# Designing a minibinder against a Bacillaceae RNA 2',3'-cyclic phosphodiesterase

Target sequence: MNHYFIGIPVSEPIRQELVSMQEELKQHMEYKVWTEVEDFHITLKFLGGCSDERIESLLSDLLHRHWPAPFPLQIGPAGFFGNPVKPRVFHAEVSLPASLEEMKSLVEECGKSQGFPNENRKYYPHITLAKKQAEGKSPLLEEGAEPGILQERLEMMVERVNVYKIHPEQKPKYECIAAIPLRIKE

Starting binder: MLTDEELEKIFEIFDELWDKIEDPEKKEALDMFIERLLAFDWDEEDIREAFEEFLEEEGLYDLINQ

Every structure and binding effect described here is computed rather than measured.

## Trial 1

Problem: What follows from E25M in the binder's second helix and F40Y in the adjoining loop?

Solution: The design is predicted to bind better and becomes the parent sequence. Tyr40 keeps the phenylalanine's contacts, reaches target Phe46, and hydrogen-bonds to target Lys104 and the Leu44 backbone, plausibly through its added hydroxyl. Met25 adds target His3 to an existing Pro168 contact. Either replacement could be responsible.

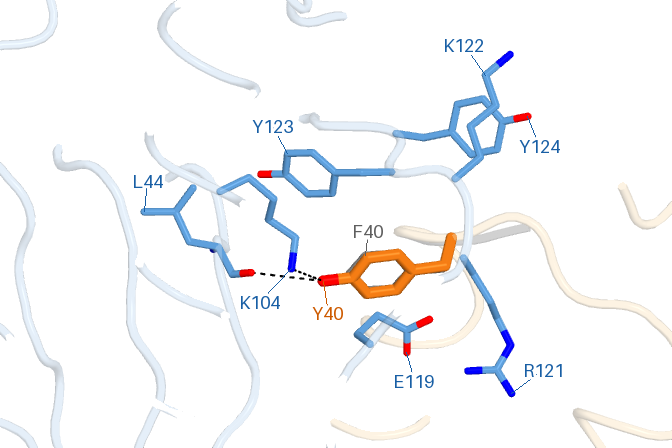
F40Y, with the old side chain gray, the new one orange, and target residues including Leu44, Lys104 and Tyr123 blue. Throughout, dashed lines are the polar contacts of just the one model drawn; the description keeps to bonds found in a majority of the models.

## Trial 2

Problem: How do the helical replacements L7S, F11K and A29M fare?

Solution: The modelled interface deteriorates. Ser7 gives up leucine's contact with target Phe81, while Lys11 puts a positive charge against target Arg88. Both changes probably cost more than Met29 gains by lying closer against target His3.

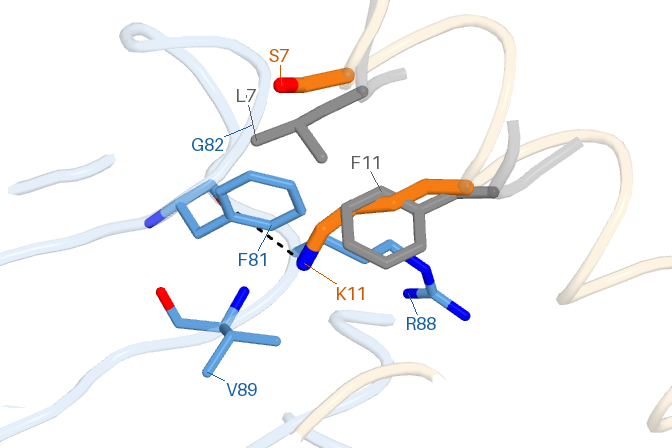
F11K and L7S with target Phe81, Gly82 and Arg88.

## Trial 3

Problem: What do L7F, A39N and D41L do together?

Solution: Predicted binding is essentially unchanged, so the parent sequence stays. Phe7 reaches target Gly82 and Arg88, and Asn39 hydrogen-bonds to target His126, without net benefit. Positions 39 and 41 keep their backbone hydrogen bonds to target Tyr124 and Lys122, which may explain their tolerance.

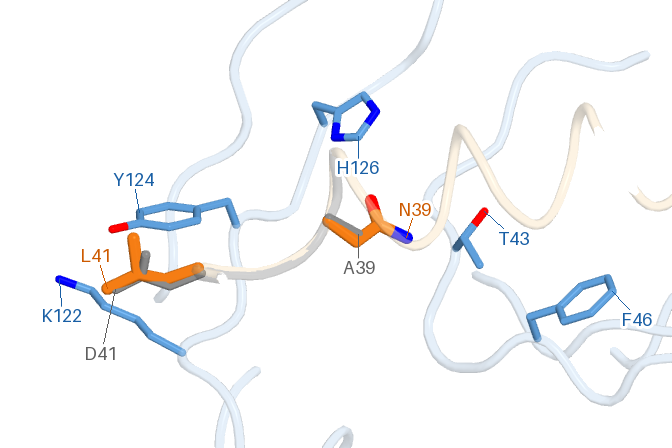
A39N and D41L with target Lys122, Tyr124 and His126.

## Trial 4

Problem: What if loop replacement Y40K accompanies D46Y in the third helix?

Solution: This variant is predicted to bind worse. Lys40 makes no lasting contact, abandoning the tyrosine's packing and hydrogen bonds, the likely main cost. Tyr46 also trades a salt bridge with target Arg121 for a hydrogen bond to target Glu119.

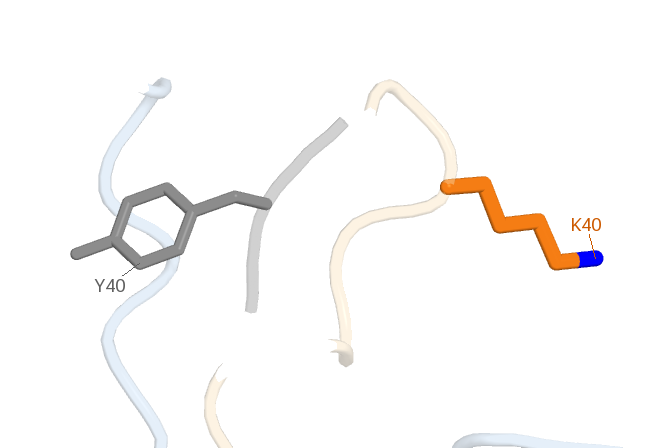
Y40K, with the old binder overlaid on the new pose and no target residue near enough to draw.

## Trial 5

Problem: How does the binder respond to E8M and A29I?

Solution: Its modelled interface deteriorates. Uncharged Met8 rests against target Asn83 and loses the salt bridge to Arg88, while Ile29 presses on target His3. Later trials shed that bridge without harm, so the added bulk at 29 may be the problem.

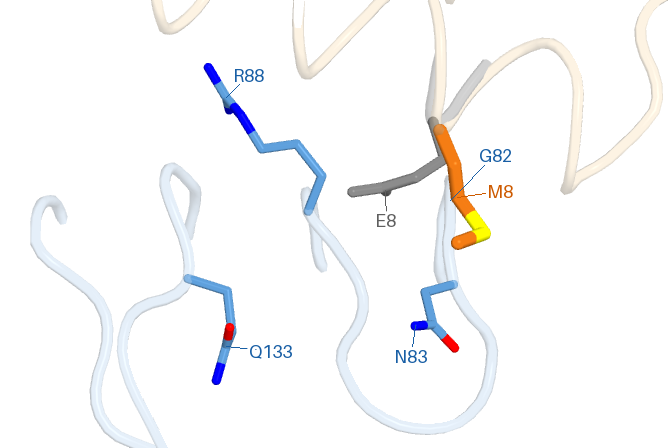
E8M with target Asn83 and Arg88.

## Trial 6

Problem: What comes of combining D15E, E28I and R36D?

Solution: The combination is predicted to bind worse. Glu15 keeps its salt bridge to target Arg88 and adds a hydrogen bond to the target's Gln133 backbone. However, Ile28 cannot pair with the charge of target Lys173, and short Asp36 only grazes target Phe46. Either loss could matter.

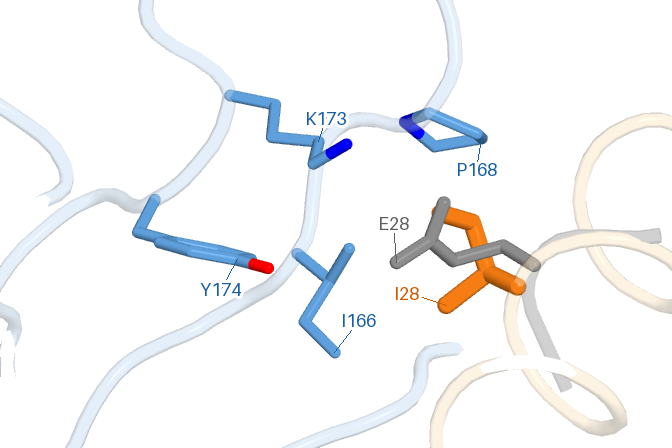
E28I with target Ile166, Pro168 and Lys173.

## Trial 7

Problem: Where do E28Q and R36I, both in the second helix, lead?

Solution: Again, the modelled interface deteriorates. Gln28 turns the salt bridge with target Lys173 into a hydrogen bond, suggesting that charge matters here. Yet position 36 also changes, and although Ile36 still meets target Phe46, binder Tyr40 no longer does.

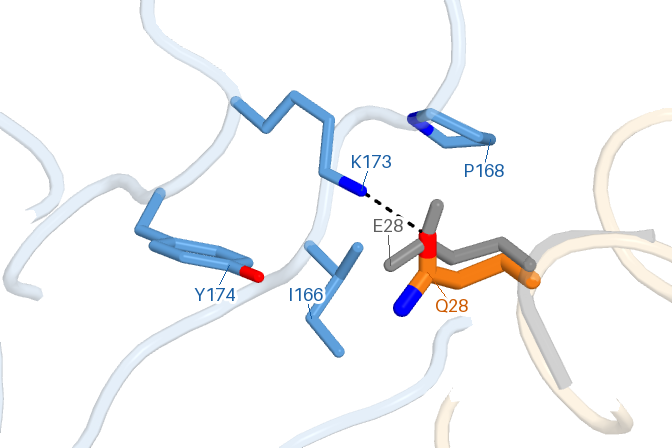
E28Q with target Ile166, Pro168 and Lys173.

## Trial 8

Problem: What is the effect of E8D with A39V?

Solution: The prediction hardly moves, and neither replacement is kept. The shorter Asp8 leaves target Arg88 for Asn83. Val39 retains its backbone bond and adds contact with target Phe46 and Tyr123, so more contact need not mean a better prediction.

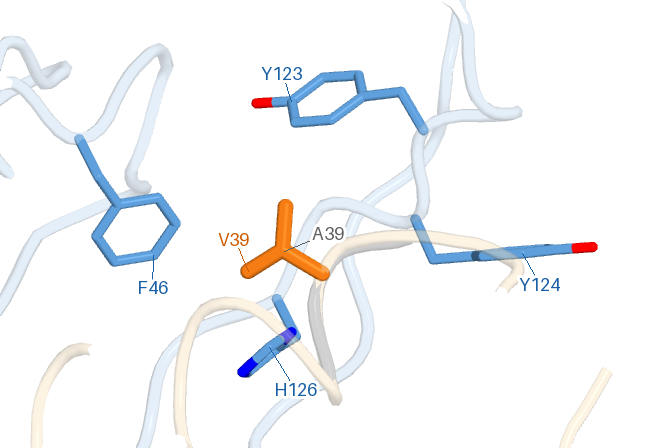
A39V with target Phe46, Tyr123 and Tyr124.

## Trial 9

Problem: How do M32V, D41G and D46T affect the design?

Solution: It is predicted to bind far worse. Met32 spans a hydrophobic patch formed by target Phe5, Phe46 and Ile166, whereas Val32 reaches only Phe46. Gly41 loses the backbone bond to target Lys122, perhaps through added flexibility. Thr46 hydrogen-bonds to target Arg121 in place of a salt bridge. All three may contribute.

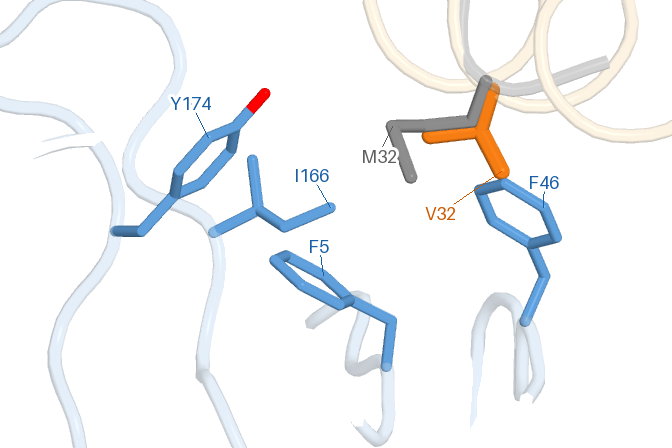
M32V with target Phe5, Phe46 and Ile166.

## Trial 10

Problem: What happens when E8D is paired with D41A?

Solution: The modelled interface holds level, and the parent sequence stands. Asp8 exchanges the salt bridge with target Arg88 for a hydrogen bond to the Asn83 backbone. Ala41 preserves the backbone bond to target Lys122 and contact with Tyr124, suggesting that its position needs no charge.

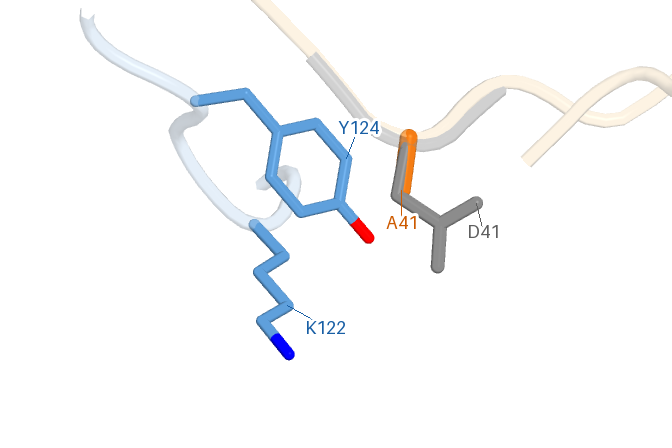
D41A with target Lys122 and Tyr124.

## Trial 11

Problem: What results from D4N and D19E in the first helix, plus A39S in the second?

Solution: The design is predicted to bind better and becomes the new parent sequence. Asn4 hydrogen-bonds to the target's Gly82 backbone. Nearby, binder Phe11 gains target Phe81 and Gly82, and binder Glu8 switches from target Arg88 to Asn83. Glu19 only brushes target Lys32 and Gln133, and Ser39 keeps alanine's backbone bond. A better-seated first helix is a plausible explanation, though no replacement is isolated.

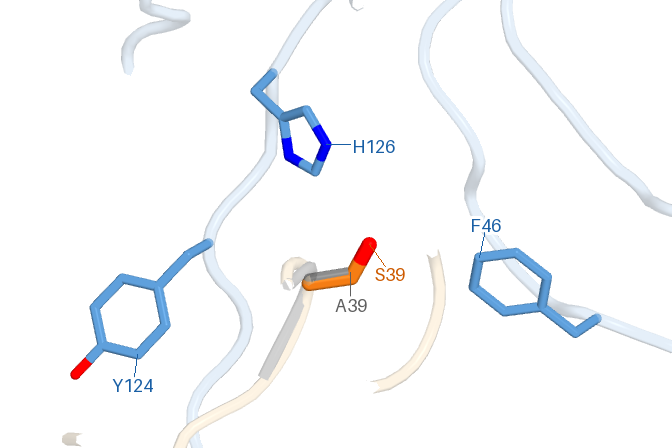
A39S with target Phe46, Tyr124 and His126.

## Trial 12

Problem: How does this parent sequence take E8D, A29L and loop replacement W42K?

Solution: The modelled interface deteriorates sharply. Asp8 keeps its hydrogen bond to target Asn83, but Lys42 loses tryptophan's contact with target Arg121, where like charges may repel. Leu29 meets target His3 and Phe46, possibly crowding them, and binder Asn4 lets go of target Gly82.

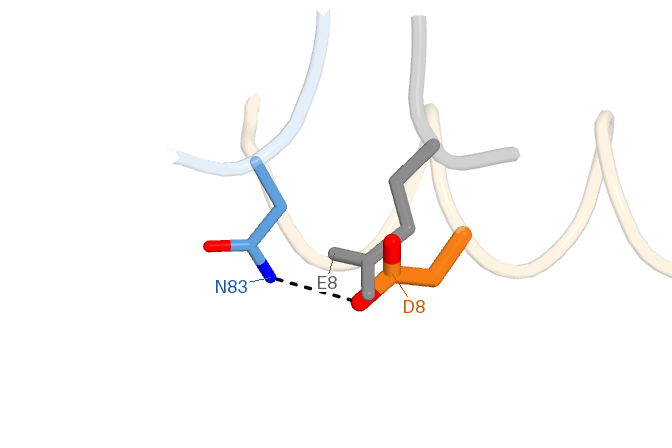
E8D with target Asn83.

## Trial 13

Problem: What about E35D in the second helix alongside W42K?

Solution: This pair is predicted to bind worse. Asp35 still hydrogen-bonds to target His126 but, being shorter, apparently cannot reach Thr128. Lys42 makes only glancing contact with target Arg121.

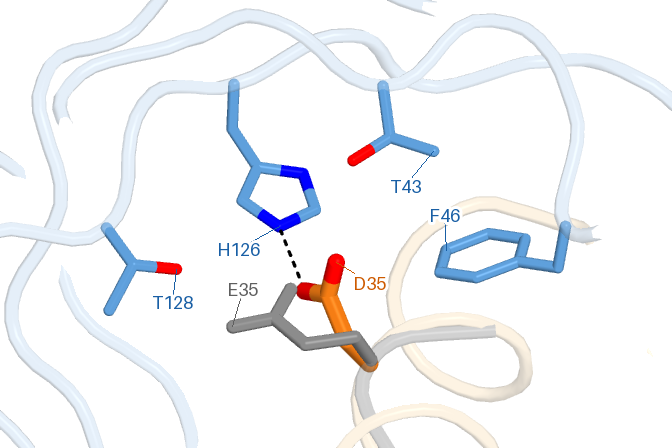
E35D with target His126 and Thr128.

## Trial 14

Problem: What does W42K do with E49K in the third helix?

Solution: The modelled interface deteriorates. Position 49 has no stable target contact with either side chain, pointing to Lys42, which scarcely meets target Arg121. An aromatic ring probably suits that arginine better, although the added positive charge at 49 could contribute.

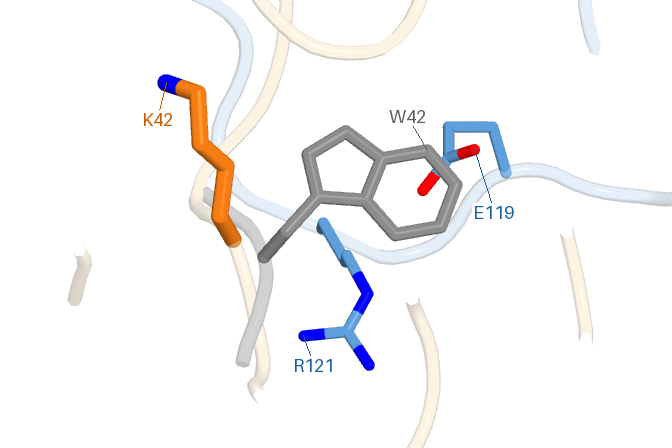
W42K with target Glu119 and Arg121.

## Trial 15

Problem: What is the outcome of E35Y, R36D and D41E?

Solution: The variant is predicted to bind worse. Tyr35 lies against target Val89 and Lys131, forfeiting the hydrogen bonds to His126 and Thr128, and Asp36 largely withdraws from target Phe46. Glu41 keeps its backbone bond, so the other replacements are likelier causes.

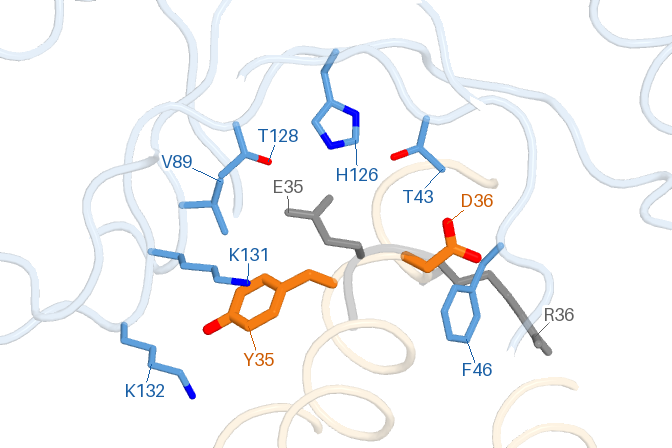
E35Y and R36D with target Phe46, His126, Thr128 and Lys131.

## What the predictions favor

The best design comes from trial 11 and carries D4N, D19E, E25M, A39S and F40Y. It is predicted to bind far better than the starting binder.

Final binder: MLTNEELEKIFEIFDELWEKIEDPMKKEALDMFIERLLSYDWDEEDIREAFEEFLEEEGLYDLINQ

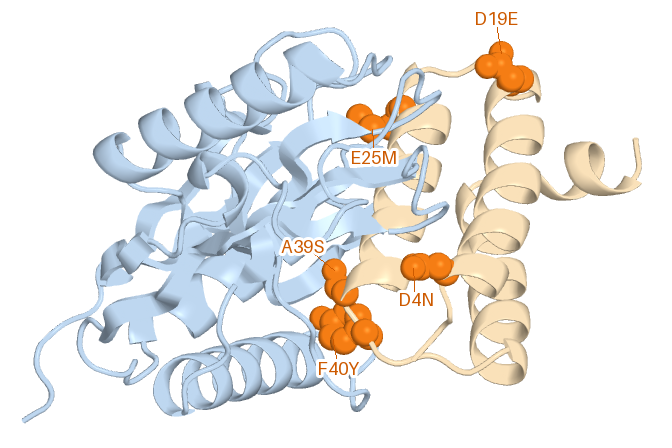
The final complex, with the target pale blue, the binder pale orange, and side chains differing from the start as orange spheres.

Because replacements come in groups, individual preferences are inferences. The predictions favor a long hydrophobic side chain at binder position 32 for the target's Phe5, Phe46 and Ile166 patch, tyrosine at 40 for packing and hydrogen bonding, and tryptophan at 42 against target Arg121. Binder Leu7 and Phe11 cover target Phe81, with Asn4 bonding beside it, while Met25 meets target His3 and Pro168.

Acidic side chains suit binder positions 15, 28 and 46, facing target Arg88, Lys173 and Arg121 respectively. Binder Glu35 has the reach for target His126 and Thr128, and binder Arg36 is worth keeping against target Phe46. Positions 39 and 41 bond through their backbones and accept varied side chains.

The modelled results argue against lysine at 11, 40 or 42, anything bulkier than alanine at 29, a shortened side chain at 32 or 35, and glycine at 41.